Redesigning a minibinder against a 2Fe-2S ferredoxin-type protein

The target was a 2Fe-2S ferredoxin-type domain-containing protein from Pelagomonadales.

Target sequence: MMMRLARLAPRWRAGRVARPWGAPFSSEAQTVSITFIDQEGKETVVPATVGKTVLSAALASDIDIEAACGGELACSTCHVVLEPENYEKLGEPEEEEMDMLDLAFGLTKTSRLCCQIKVTPDLEGTKYTLPEEPAF

Starting binder sequence: QILYKIYKHIRKIIIQARIAFEIRRRYRRLRQNQNQNQNQQQQQQKQRRLKKLIIKIIKVLIRQIKKFLRFLRKILL

All structures and binding outcomes here came from computational prediction, and none was measured.

1. With p.Ile57Ala, the complex was predicted to be more tightly bound. In the binder's second helix, Ile57 had packed against the target's Ala74 and Met100, whereas alanine only grazed Ala74. Binder Ile15 also lost contact with target Thr77. The lost contacts did not explain the gain, though a smaller side chain may have let the helix settle more comfortably. This design became the baseline.

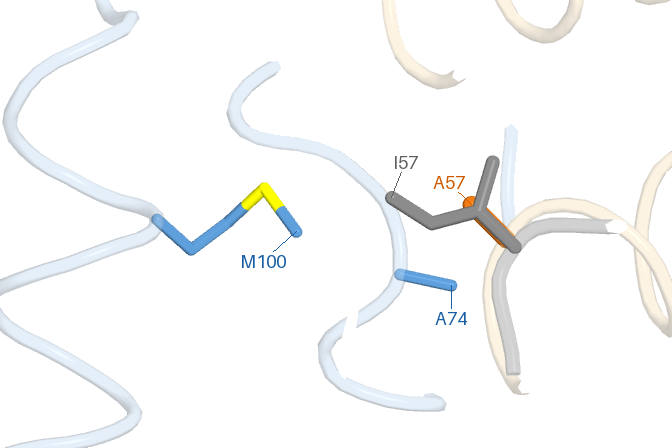
Binder replacement p.Ile57Ala beside target Ala74 and Met100, with the old side chain gray, the new one orange and target residues blue. Each close-up shows one of several predicted models, with close polar atoms joined by dashes; the description keeps to bonds found in a majority of the models.

2. The binder carrying p.Arg49Tyr was predicted to hold the target far more loosely. Arg49, in the second helix, had formed salt bridges with the target's helical Glu95 and Asp99. The variant could not be placed reliably on the target, plausibly because uncharged tyrosine cannot pair with those acids as arginine does. Arg49 stayed.

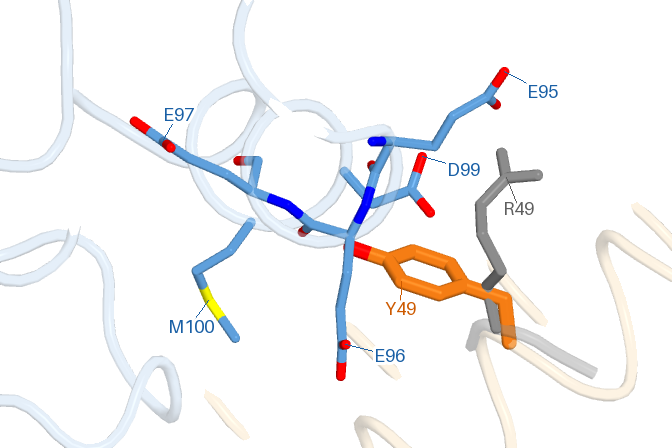
Replacement p.Arg49Tyr, laid onto the earlier pose, near target Glu95, Glu96 and Asp99.

3. Variant p.Lys56Arg was modelled as affinity-enhancing. Lys56, also in the second helix, had rested against target Ala74. Arginine kept that contact and added a hydrogen bond to the target's Leu73 backbone and a salt bridge with its Glu96, while binder Ile15 lost contact with target Phe136. Arginine's broad guanidinium group probably helped by reaching both loop and helix. The replacement joined the baseline.

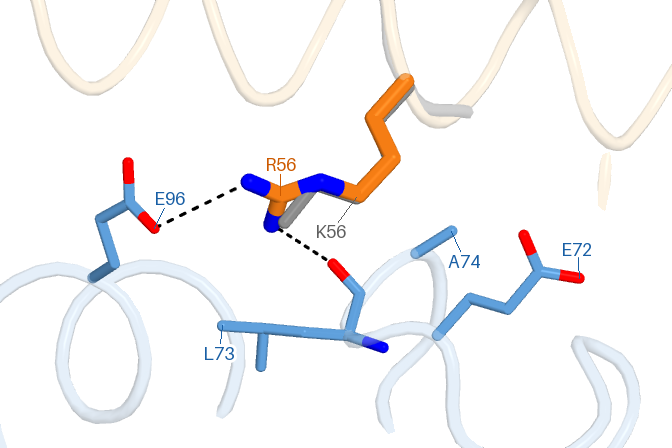
Replacement p.Lys56Arg with target Leu73, Ala74 and Glu96.

4. The predicted interface for p.Ile15Ser was likely worse than the baseline's. In the first helix, Ile15 had packed against target Glu66 and Ala68, and serine offered only a hydrogen bond to Glu66. Binder Lys8 gained a salt bridge with target Asp64, and binder Arg11 reached target Glu133 and the Pro134 backbone. These polar gains apparently could not repay the lost nonpolar packing, and Ile15 was retained.

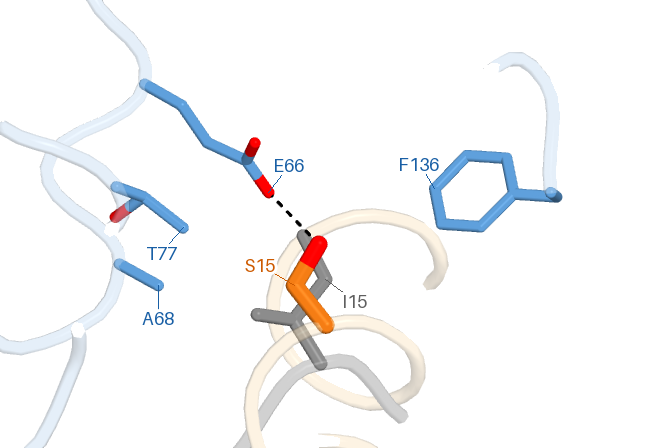
Replacement p.Ile15Ser with target Glu66 and Ala68.

5. Introduced together, p.Arg49His and p.Gln64Phe were a major setback for predicted binding. Arg49 had paired with target Glu95 and Asp99, and Gln64, in the second helix, had hydrogen-bonded to the target's Ala68 backbone. No dependable binding arrangement emerged. Histidine is shorter and mostly neutral, and phenylalanine's side chain cannot donate that bond, so either could have been responsible. Both were dropped.

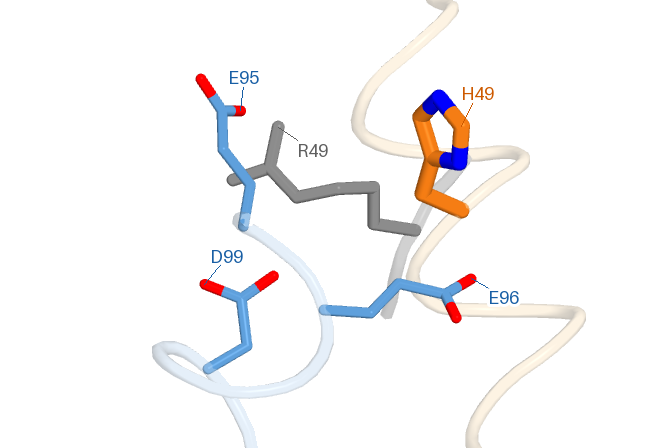
Replacement p.Arg49His, laid onto the earlier pose, near target Glu95, Glu96 and Asp99.

6. With p.Arg56Pro and p.Arg63Lys, the modelled complex seemed much more loosely bound, and its geometry was uncertain. Arg56 had engaged target Leu73, Ala74 and Glu96, while Arg63, further along the helix, had a salt bridge with target Glu72. Helix-breaking proline was the likelier culprit, since lysine preserves charge, but neither was tested alone. The baseline stood.

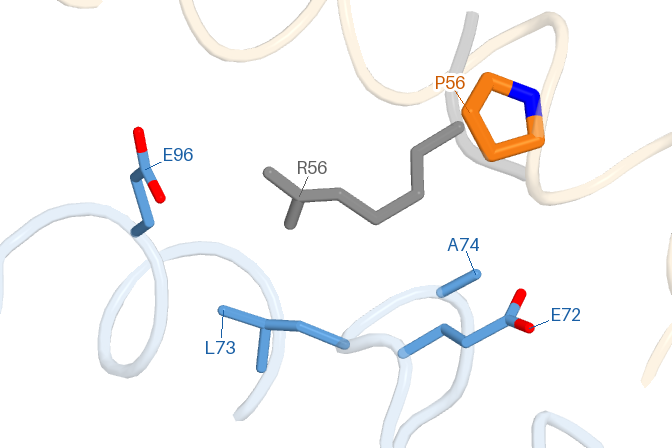
Replacement p.Arg56Pro with target Leu73, Ala74 and Glu96.

7. The binder with p.Arg11Glu and p.Gln64Leu was computed to bind far more weakly, with no trustworthy placement on the target. Arg11, in the first helix, had paired with target Glu66 and leaned on Phe136. Glutamate would put like charges together, and leucine would remove Gln64's hydrogen bond to target Ala68. The blame could not be divided, and neither was kept.

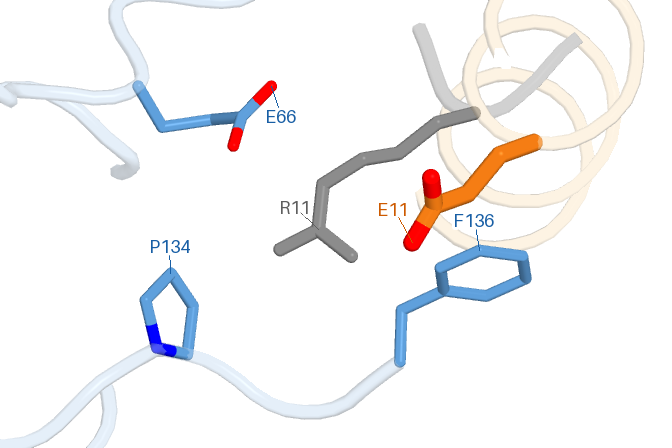
Replacement p.Arg11Glu, laid onto the earlier pose, near target Glu66 and Phe136.

8. Variant p.Arg26Trp was predicted to be affinity-lowering. Arg26, in the first helix, had lain against target Asp102 and Leu103, forming a salt bridge with the former. Tryptophan packed against Asp99 and Asp102 without offering them a countercharge, a likely drawback. Binder Arg11 gained a salt bridge with target Glu133 but left Phe136, and binder Ile23 left target Met100. Arg26 remained.

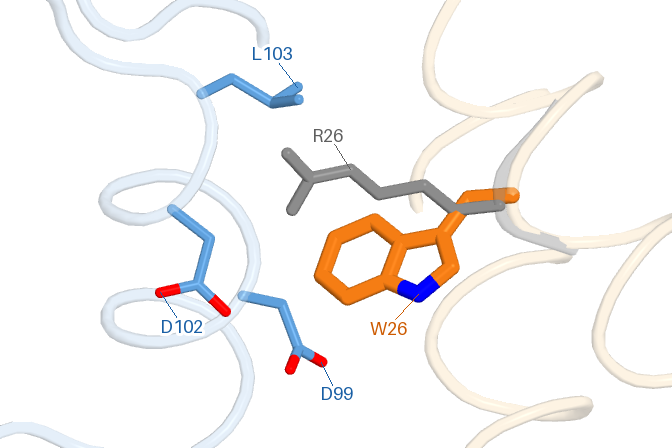
Replacement p.Arg26Trp with target Asp99, Asp102 and Leu103.

9. For p.Ile19Met with p.Glu22Leu, both in the first helix, the computed interface was likely better than the baseline's. Methionine kept Ile19's contact with target Cys75 and traded Met100 for Leu103, while residue 22 only brushed Leu103 before and after. Binder Gln16 gained packing on target Ala74, and binder Arg26 lost it on Leu103. A more flexible side chain, or one less acid near an acidic helix, might have helped. Both entered the baseline, with the credit unresolved.

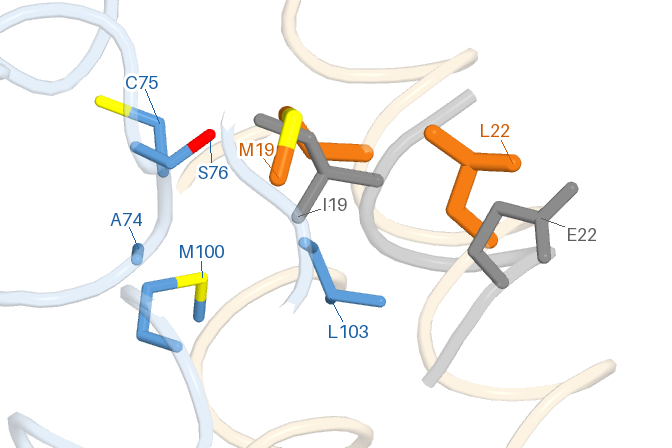
Replacements p.Ile19Met and p.Glu22Leu with target Cys75, Met100 and Leu103.

10. On its own, p.Arg49Glu was a severe setback for predicted binding. Arginine had sat against target Glu95 and Glu96, with salt bridges to Glu95 and Asp99, whereas the variant had no convincing bound position. Glutamate would be repelled there, and all the replacements tried at this position were consistent with a need for positive charge. It was discarded.

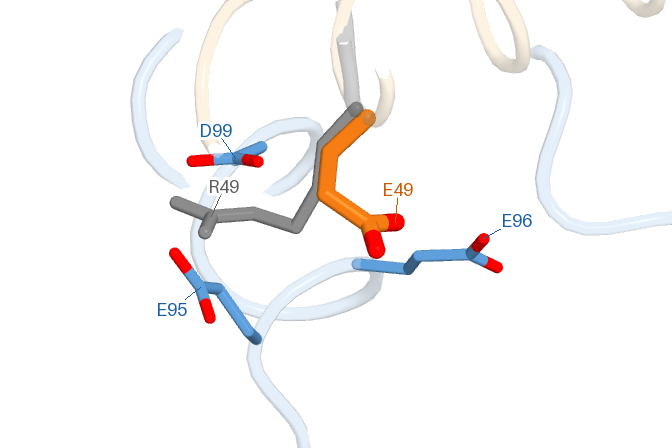
Replacement p.Arg49Glu with target Glu95, Glu96 and Asp99.

11. With p.Lys46Tyr, the complex seemed more loosely bound in the model. Lys46, in the second helix, had only skimmed target Asp99, and tyrosine packed against it. Binder Met19 gained contact with target Met100, and binder Leu50 lost contact with Asp99. Perhaps a positive charge near this acidic patch mattered more than close packing. Lys46 was retained.

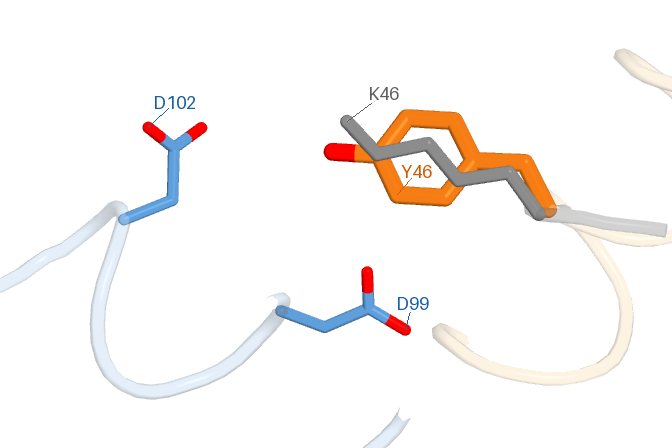
Replacement p.Lys46Tyr with target Asp99 and Asp102.

12. The binder carrying p.Ile23Leu and p.Gln47Leu was expected to bind more tightly. In the first helix, Leu23 met target Met100 and Leu103 just as isoleucine had. Residue 47, in the second, made no lasting target contact in either form, and binder Leu50 lost its contact with target Asp99. The contacts left the gain unexplained, though leucine's preference for helices may have contributed. The pair became part of the baseline.

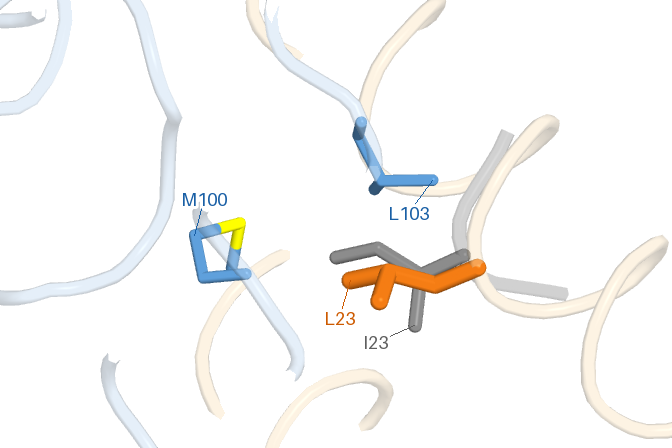
Replacement p.Ile23Leu with target Met100 and Leu103.

13. Variant p.Arg11Tyr was modelled as affinity-lowering. Tyrosine still lay against target Glu66, but it lost arginine's salt bridge to that residue and its packing on Phe136. The position seemed to want a long, positively charged side chain that could serve both. Arg11 stayed.

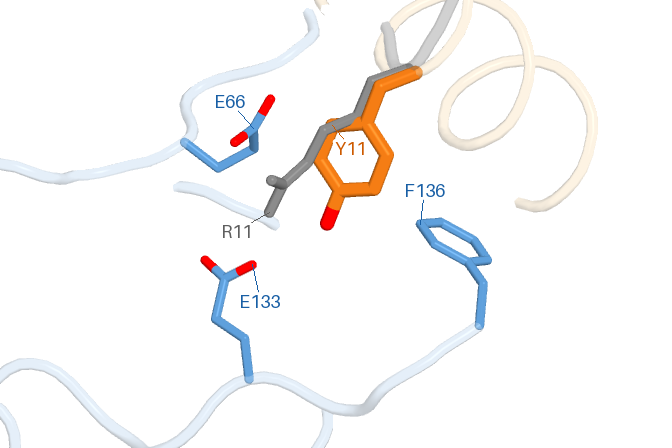
Replacement p.Arg11Tyr with target Glu66 and Phe136.

14. The predicted interface for p.Lys5Gln with p.Arg11Lys was likely on a par with the baseline's. Residue 5, early in the first helix, had no persistent target contact either way. Lys11 preserved the salt bridge with target Glu66 and the packing on Glu66 and Phe136, suggesting that charge and reach sufficed. The baseline was unchanged.

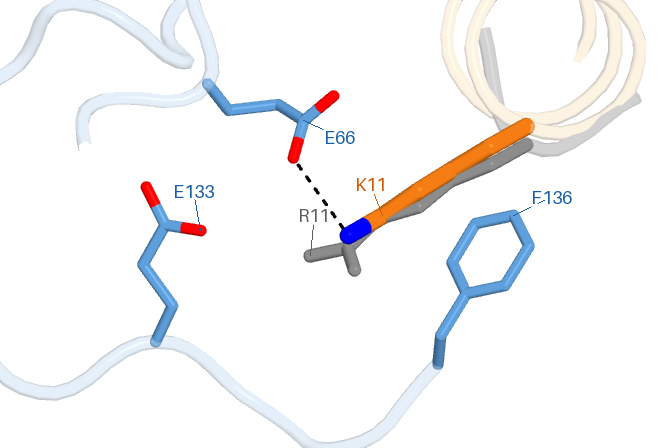
Replacement p.Arg11Lys with target Glu66, Glu133 and Phe136.

15. Introduced together, p.Arg11Lys and p.Gln42Ala were roughly neutral for predicted binding. Lysine again reproduced arginine's contacts with target Glu66 and Phe136, and residue 42, in the second helix, never steadily engaged the target. Binder Lys12 gained contact with target Ala68 without evident benefit. Neither replacement was adopted.

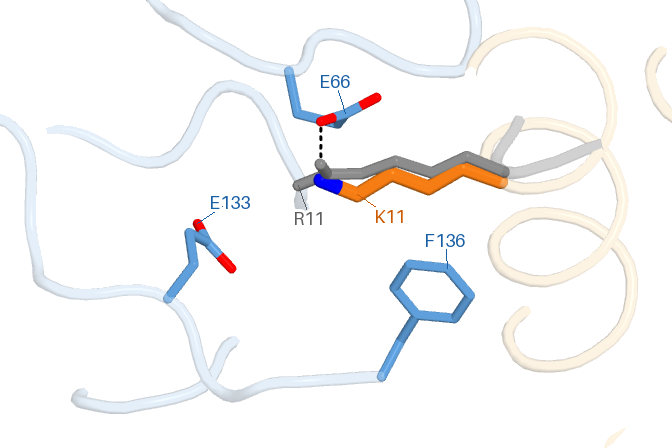
Replacement p.Arg11Lys near target Glu66 and Phe136.

16. With p.Ile14Leu and p.Arg18Gln, both in the first helix, the modelled complex seemed about as tightly bound. Leucine covered target Phe136 as isoleucine had, a reasonable exchange of similar nonpolar groups. Arg18 had lacked a stable contact, and glutamine just grazed Phe136. Binder Leu53 also picked up target Glu96. The baseline stood.

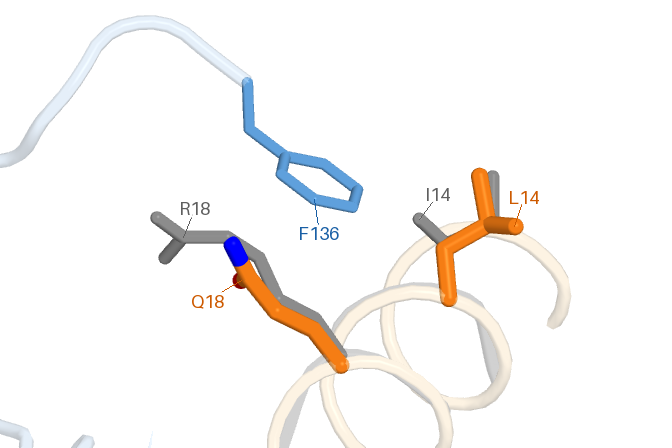
Replacements p.Ile14Leu and p.Arg18Gln beside target Phe136.

17. The binder with p.Asn39Asp was predicted to bind much like the baseline. This loop position made no sustained target contact in either form, which probably made the extra negative charge tolerable. Binder Arg11 lost its packing on target Glu66 but kept the salt bridge. The replacement was not carried forward.

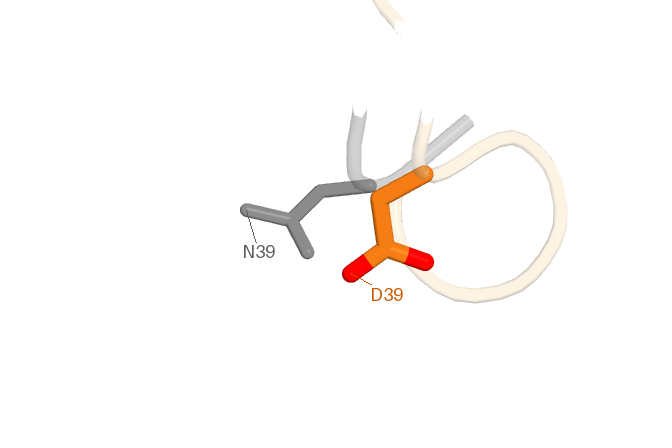
Replacement p.Asn39Asp, with no target residue close enough to be drawn.

18. The variant combining p.Ala17Arg and p.Lys59Arg was computed to be affinity-preserving. Neither position, in the first and second helices respectively, held a target contact before or after. Added positive charge apparently offered little without an acidic partner in reach, and neither replacement was kept.

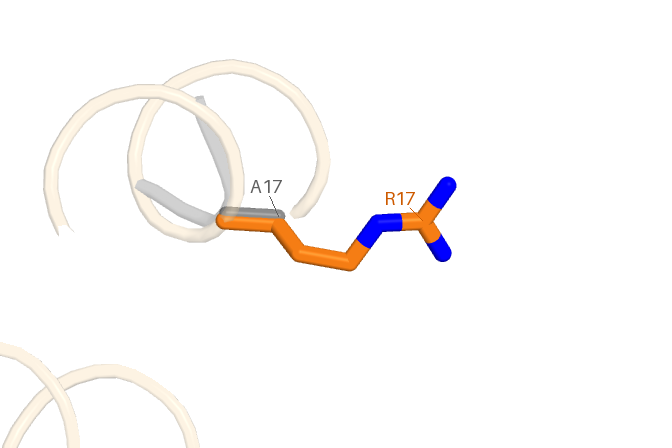
Replacement p.Ala17Arg, with no target residue close enough to be drawn.

The best design was the one from trial 12, carrying p.Ile19Met, p.Glu22Leu, p.Ile23Leu, p.Gln47Leu, p.Lys56Arg and p.Ile57Ala. It was predicted to bind far better than the starting binder, with a confidently modelled interface.

Final binder sequence: QILYKIYKHIRKIIIQARMAFLLRRRYRRLRQNQNQNQNQQQQQQKLRRLKKLIIRAIKVLIRQIKKFLRFLRKILL

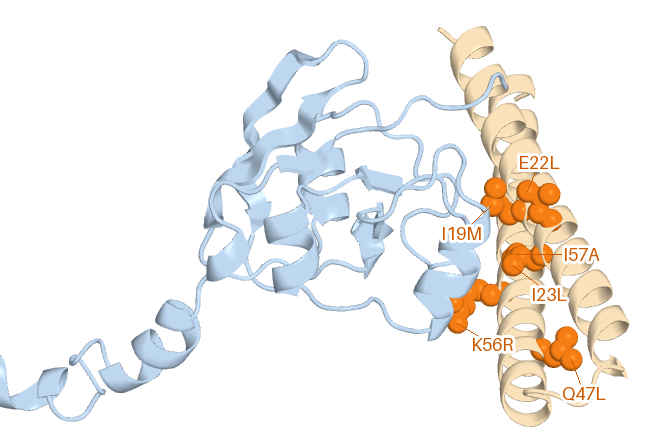
The final complex, with the target pale blue, the binder pale orange and side chains that differ from the start as orange spheres.

For this target, the predictions favored positive binder residues placed directly against its acids: Arg49 at Glu95 and Asp99, Arg56 at Glu96, Arg26 at Asp102, and arginine or lysine at position 11 beside Glu66. Binder Arg63 paired with target Glu72, and binder Gln16 and Gln64 hydrogen-bonded to the target backbone at Ala74 and Ala68, although none of these three was tested alone.

Between the charges, the models favored nonpolar side chains: isoleucine or leucine at binder position 14 against target Phe136, Ile15 against Ala68, Met19 against Cys75, and Leu22 and Leu23 around Leu103 and Met100. Binder Leu53 and Val60 supplied further packing, and position 57 did better with small alanine than with isoleucine. The predictions argued against aromatic residues in place of the positive charges at binder positions 11, 26, 46 and 49, against serine at 15 and probably proline at 56, and especially against giving up Arg49.